Successive edits to a minibinder against an archaeal OB domain protein

The target was the OB domain-containing protein from a Thermoprotei archaeon: MEASASEVSVEDVYFRMLPSEIESVEVVERGALVEFRLKWRGVTFKVRRVRVAGSVASVEERGRMVEVLLSGETGNVRVRAWDEDAERLAKLKPGDRVEVLGTLRVYRGEMYVALALLRSITAEGLKRYREMAERDRRMILKYRLSRRVASA

The starting binder, which served as the first template, was: MSEEEKRREELYKVFMRALEEDPELKKTFEDYIKSKDPEAALKAFLFDLLGNFDEDEDDGPYIRLPSGERVKVEDPEEAYQVIKLLFKSFKKEQ

Predicted starting complex, target first:
């Protein structure tokens, strides 16, 4: 779908994504601002806030920062938190199943999610996560549930 | 008094019933209202609450209750405003 498709902005919604999709999101620099774009079935979503789920693969402390690696069905995503927020990540153990809400960031070429909210997710919820993510996108497109990039 | 107020009140009752009938959903909501950024989390809850649509039928979105009952949401923005009322209600019980 070329020229007729417009970008759909979901930047103010925690947009459900898979770890592999976050790994491959397009990063576009616009001066001091960074934009993240996901192409899905001929539609380009402009994203900034995400929700992503996986099993904890590792927990690493780096001074005042903690980094958790979440493993999805395919791919991995880094989740980072600092200072008091880092304590929430530091309590996690390999094998824990979690959902993270946060903001996409890039630092020195590394994509990561800056933690806003952490919650447990059941094995069943994790198993259906792709299905739920794709449903969200269909609902957004069909019912205009997101803010639209200004068309004028 | 107004039709809009009646619709919002009905939607509030539906959301409350959904929370009461689904302990996992209620736990999710409680986690979200305790976050450091509850407004952003409440937007995520909207997607958790608005569930299914039938791709073969061109209507919805709906709230699906654990009973199987479906309630059409005419305006997703209005549903979000009702969720904010739920947040205030649960916060007061704290």
């Amino acid at each position: 779908m070329e020229a007729s498709a417009s970008e759909v902005s979901v930047e103010d919604v925690y947009f459900r994504m898979l770890p592999s999709e976050i790994e491959s999101v397009e990063v576009v620099e616009r001066g001091a601002l960074v934009e993240f774009r996901l192409k899905w079935r001929g539609v380009t979503f402009k994203v900034r806030r995400v929700r992503v789920a996986g099993s904890v693969a590792s927990v690493e402390e780096r001074g005042r920062m903690v980094e958790v690696l979440l493993s999805g069905e395919t791919g991995n995503v880094r989740v980072r938190a600092w200072d008091e927020d880092a304590e929430r990540l530091a309590k996690l153990k390999p094998g824990d199943r979690v959902e993270v809400l946060g903001t996409l960031r890039v630092y020195r070429g590394e994509m990561y999610v800056a933690l806003a909210l952490l919650r447990s997710i059941t094995a069943e919820g994790l198993k259906r996560y792709r299905e739920m993510a794709e449903r969200d996108r269909r609902m957004i497109l069909k019912y205009r549930l997101s803010r639209r990039v200004a068309s004028a | 008094m107004s039709e809009e107020e009646k619709r919002r009140e009905e939607l509030y009752k539906v959301f409350m019933r959904a929370l009461e009938e689904d302990p996992e959903l209620k736990k999710t909501f409680e986690d979200y209202i305790k976050s450091k950024d509850p407004e952003a989390a409440l937007k995520a809850f909207l997607f958790d609450l608005l569930g299914n649509f039938d791709e073969d039928e061109d209507d919805g979105p709906y709230i699906r209750l654990p009973s199987g009952e479906r309630v059409k949401v005419e305006d997703p923005e209005e549903a979000y405003q009702v969720i904010k009322l739920l947040f205030k209600s649960f916060k007061k019980e704290q």

All structures and binding effects here were computed rather than measured, and could be mistaken.

The first design combined Y32R, G51E and E57Q. The binder's helical Tyr32 had hydrogen-bonded to target Arg51 and rested against Leu117 and Arg119, while in the loop Gly51 grazed the target and Glu57 made a backbone hydrogen bond with Lys142. Introducing these edits sharply lowered the predicted affinity. No reliable complex emerged, perhaps partly because target Arg51 and Arg119 repelled the new arginine.

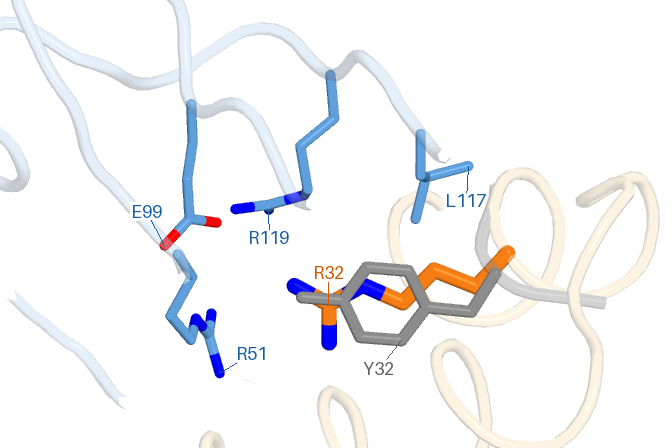
Y32R laid onto the earlier pose near target Arg51, Leu117 and Arg119, with the old side chain gray, the new one orange and target residues blue. The close-ups each come from a single predicted structure, whose polar contacts are dashed; the text counts only contacts that most of the models share.

The next design paired Y32A, at the same tyrosine, with A41S and D54Y, whose original residues brushed target Tyr14 and Lys142, respectively. Engineered into the template, the edits greatly loosened modelled binding. The pose was again uncertain. Losing the aromatic ring was a plausible shared cause, although neither design isolated it.

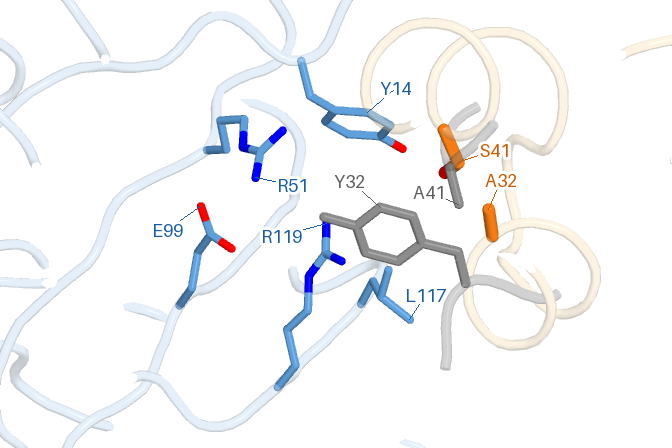
Y32A and A41S near target Tyr14, Arg51, Leu117 and Arg119.

D48F replaced an aspartate in the binder's third helix that formed salt bridges with target Arg16 and Arg51. The edit made the binder far inferior to the template in predicted binding. It could not be placed reliably, probably because a bulky, uncharged ring left those arginines without their acidic partner.

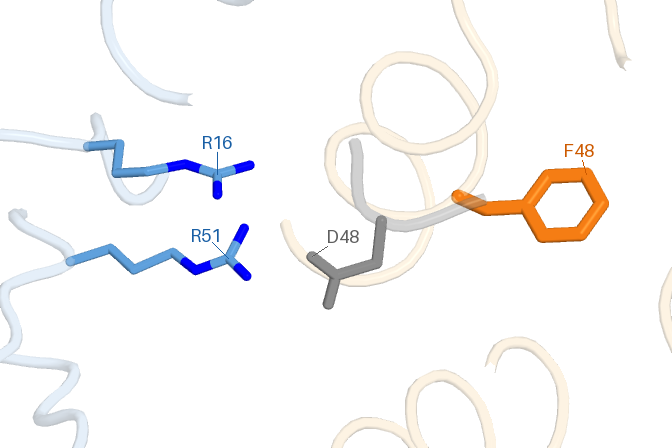
D48F beside target Arg16 and Arg51.

Y32F removed only the hydroxyl from the tyrosine that hydrogen-bonded to target Arg51. Predicted binding improved greatly. Phe32 lay against target Arg51, Leu101, Leu117 and Arg119, while binder Asp31 gained a salt bridge with Arg119 and Asp37 reached Tyr14. The leucines and arginine stems apparently suited a nonpolar ring better than one with a polar tip. This design became the template.

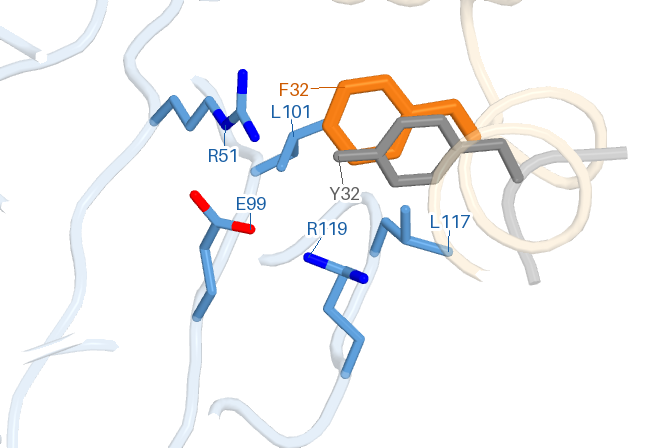
Y32F among target Arg51, Leu101, Leu117 and Arg119.

K27W, K34L and A40Y followed. The two lysines had skimmed target Arg119 and Leu117, and Ala40, in the third helix, sat against Tyr14. Introduced into this binder, the edits were a large predicted setback. Trp27 and Leu34 found no lasting partners. Tyr40 reached target Asp12, Tyr14 and Arg49, but binder Asp37 and Ala44 lost Tyr14, suggesting that the larger side chain pushed the helix away.

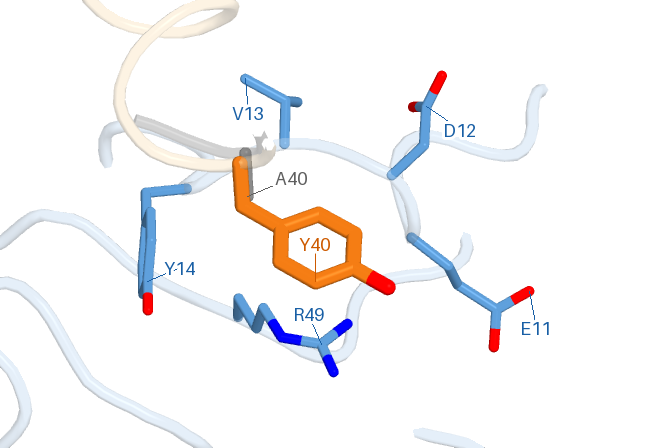
A40Y near target Asp12, Tyr14 and Arg49.

Another design carried K43R, F47L and D58E. Lys43 had touched target Val13 and formed a salt bridge with Asp12; Phe47 had contacted Asp136, Met139, Ile140 and Leu145; and Asp58 had grazed Lys142. Introducing the edits raised the predicted affinity. Arg43 and Glu58 behaved like their predecessors, Leu47 retained Asp136 and Ile140, and binder Ala40 gained a backbone hydrogen bond with Tyr14. The smaller leucine may have let the helix settle, though its contribution was not isolated. All three edits entered the template.

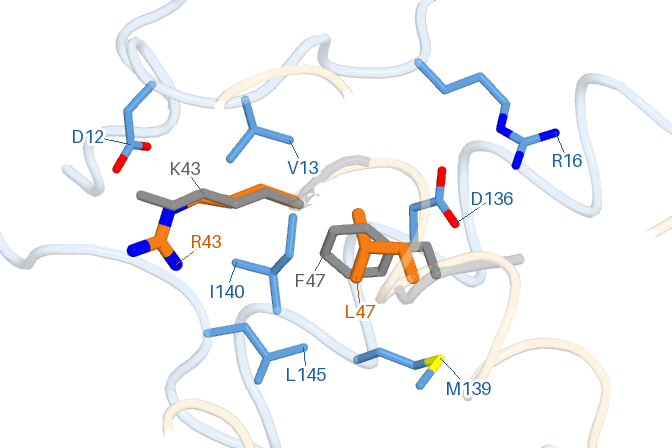
F47L and K43R near target Asp12, Val13, Asp136 and Ile140.

K36R, A44E and P76M altered a loop lysine paired with target Asp85, a helical alanine against Tyr14 and a proline against Leu145. Engineered into the template, they severely loosened predicted binding. No dependable pose was found. Glutamate may have been too large and polar for the alanine's snug site, but the other edits could also have been responsible.

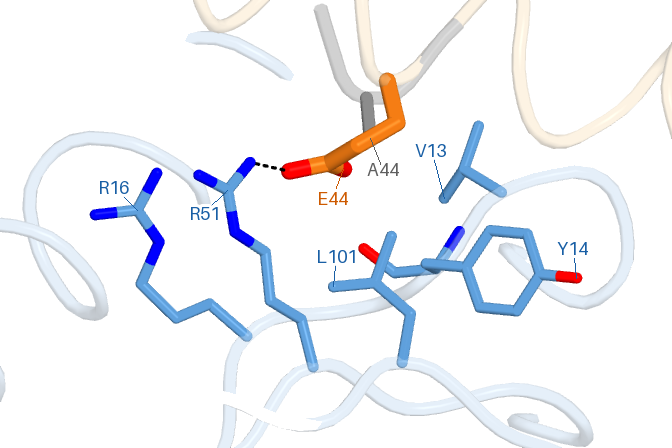
A44E near target Tyr14, Arg16, Arg51 and Leu101.

G60V changed a loop glycine at the fringe of target Tyr143. In predicted binding, the design was on par with the template and was not adopted. Valine stayed equally peripheral. Binder Glu58 gained backbone hydrogen bonds to Lys142 and Tyr143 as Glu55 and Glu57 lost polar contacts, suggesting an even exchange within an adaptable loop.

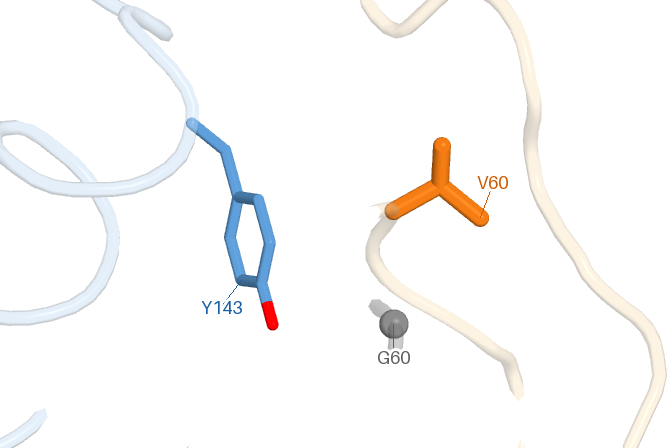
G60V beside target Tyr143.

K34Y, A40L and E55R were then combined. Lys34 had skimmed target Leu117, Ala40 had nestled against Val13 and Tyr14, and Glu55 had formed salt bridges with Arg135 and Arg138. Predicted binding worsened markedly. Tyr34 and Arg55 made no persistent contacts. Leu40 reached the same target residues as Tyr40 had, while binder Ala44 again lost Tyr14 and Arg43 lost its salt bridge. Crowding at position 40 and charge repulsion at 55 were both plausible causes.

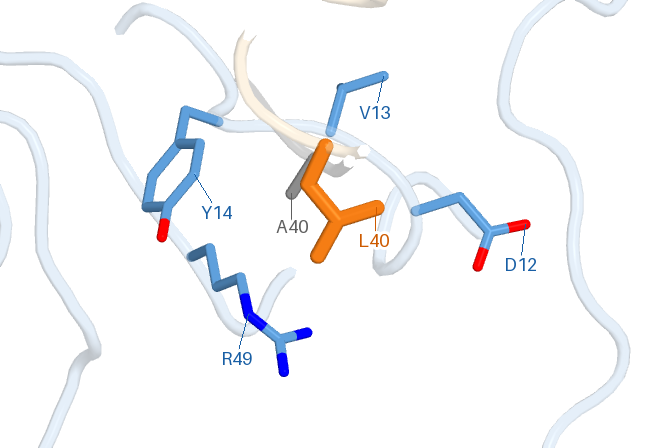
A40L near target Asp12, Tyr14 and Arg49.

The next edits were I33V, L42A, N52G and F53E. Ile33 and Leu42 had no stable target partners, and the loop residues Asn52 and Phe53 only brushed Arg135. Together, the edits were an improvement for predicted binding. Val33 and Ala42 stayed out of the interface. Gly52 made backbone hydrogen bonds with target Lys142 and Tyr143, and Glu53 lay along Arg135, Arg138 and Met139, forming a salt bridge with Arg135. Added flexibility and negative charge may have fitted the loop to this basic helix, despite binder Glu55 losing its bridge to Arg138. All four edits were carried forward.

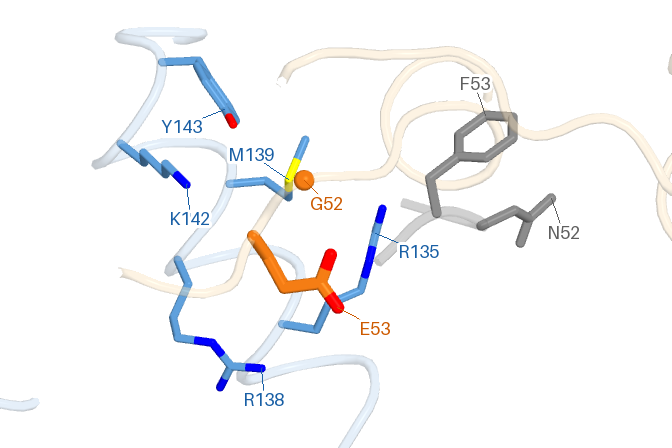
F53E and N52G near target Arg135, Arg138, Lys142 and Tyr143, with the old binder laid onto the new pose.

E39F, A41S, L47T and P61G came next. Glu39 had grazed target Asp12, Ala41 rested on Tyr14, Leu47 on Asp136 and Ile140, and Pro61 on Tyr143. Introducing the edits greatly lowered the computed affinity. Phe39 had no regular partner, Ser41 and Thr47 made only faint contact, and Gly61 offered a backbone hydrogen bond to Tyr143 instead of a ring. Losing nonpolar contact at several sites probably weakened the modelled fit.

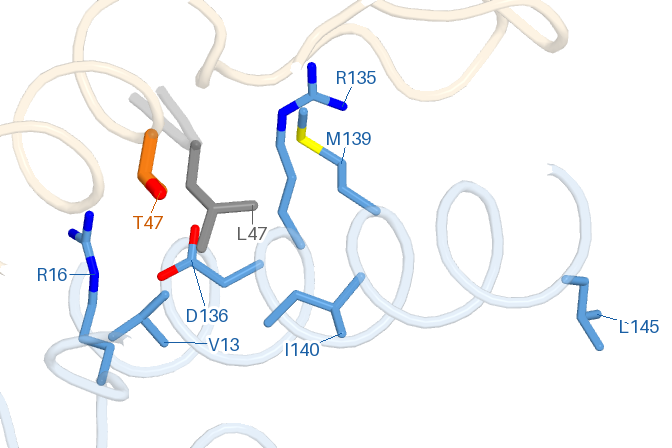
L47T near target Arg16, Asp136 and Ile140.

G60V was tried on the updated template, where the glycine still lay at the edge of target Tyr143. The edit roughly preserved predicted binding and was not retained. Valine again added little contact, and binder Asp56 gained a backbone hydrogen bond to Lys142 as Gly52 lost its own, consistent with another loop rearrangement.

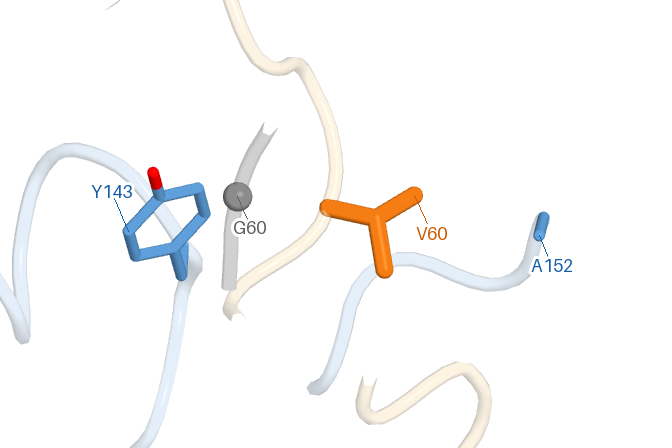
G60V near target Tyr143, with the old binder laid onto the new pose.

F32L, L50K and P61A replaced the ring against target Leu101 and Leu117, a loop leucine against Met139 and the proline against Tyr143. The design was far inferior to the template in modelled binding. Leu32 hardly reached those leucines and lost both arginines, so nonpolar character alone seemed insufficient there. Lys50 kept Met139 but lost a backbone hydrogen bond to Arg135, and Ala61 hydrogen-bonded through the backbone to Tyr143. Any of the edits could have contributed.

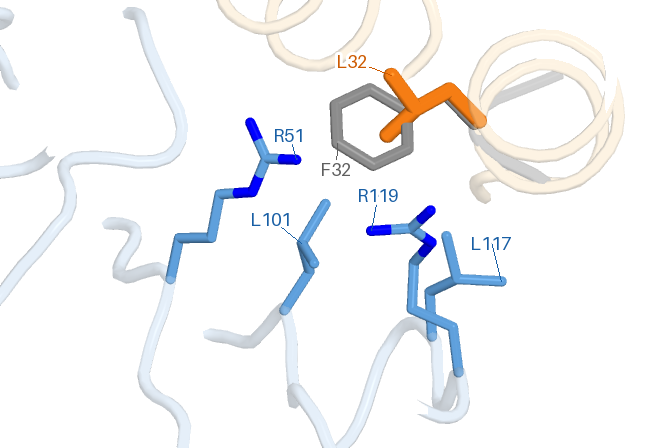
F32L among target Arg51, Leu101, Leu117 and Arg119.

E9A, S35L and G60V were examined together. Glu9 lay outside the interface, Ser35 lightly touched target Tyr14 and Leu117, and Gly60 bordered Tyr143. Predicted binding held, and the template was kept. Ala9 and Val60 added little, but Leu35 settled against target Tyr14, Leu101, Ala116 and Leu117. This gain may have been offset as binder Lys36 lost its salt bridge and Asp37 and Ala41 lost Tyr14.

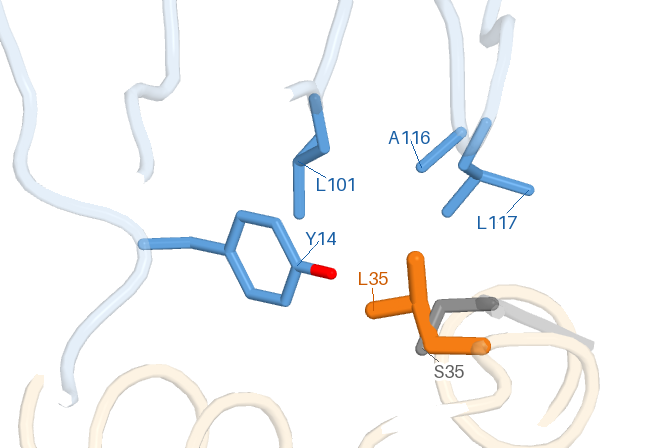
S35L near target Tyr14, Leu101, Ala116 and Leu117.

K26M changed a lysine in the second helix with no consistent target partner. It was a neutral change for predicted binding and was not adopted. Methionine likewise stayed clear of the target, which probably explained the result.

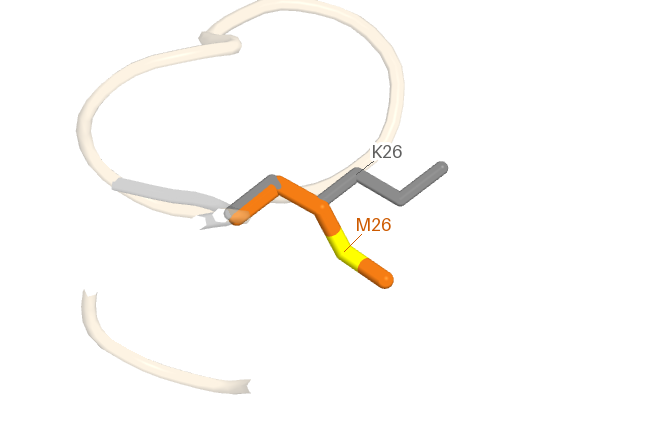
K26M, with no target residue close enough to be drawn.

G51F replaced a binder loop glycine that skirted target Arg135, Met139 and Tyr143. Introducing it left the predicted affinity about the same, and the template stood. The ring remained just as marginal, suggesting room for bulk but no pocket to fill.

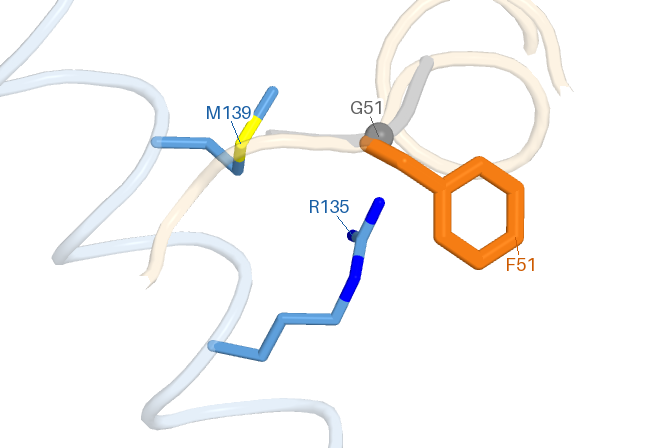
G51F near target Arg135 and Met139.

The best design therefore carried Y32F, I33V, L42A, K43R, F47L, N52G, F53E and D58E. It had a confidently modelled interface and far better predicted binding than the starting binder. Its sequence was: MSEEEKRREELYKVFMRALEEDPELKKTFEDFVKSKDPEAAARAFLLDLLGGEDEDEEDGPYIRLPSGERVKVEDPEEAYQVIKLLFKSFKKEQ

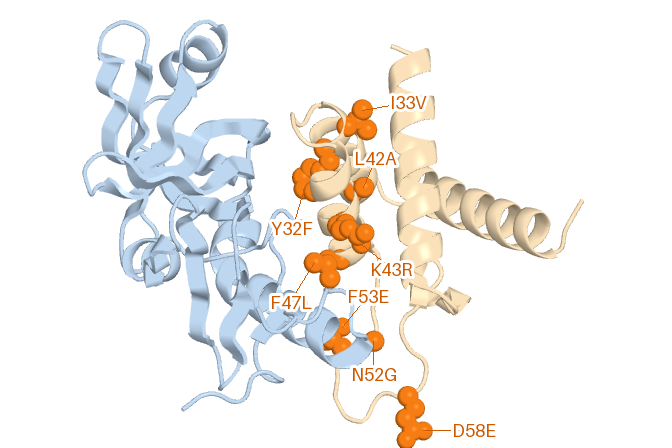
The final complex, with the target pale blue, the binder pale orange and side chains that differ from the start as orange spheres.

The clearest preferences in the predictions were for phenylalanine at binder position 32, against target Leu101, Leu117, Arg51 and Arg119, and for keeping Asp48 opposite Arg16 and Arg51. Evidence from combined edits also favored small alanines at 40, 41 and 44 near target Tyr14, leucine at 47 against Ile140, and a flexible, acidic loop with Gly52 and Glu53 along the target's basic helix. Around this core, binder Asp31, Lys36, Asp37 and Arg43 paired with target Arg119, Asp85, Arg49 and Asp12, respectively, while Leu50, Pro61 and Pro76 covered Met139, Tyr143 and Leu145. Nonpolar substitutions at binder positions 26, 35, 51 and 60 brought no predicted gain. The predictions argued against removing the ring at 32 or the charge at 48 and, less directly, against bulk at 40, polar replacements at 41, 44 and 47, and positive charges facing the target's arginines.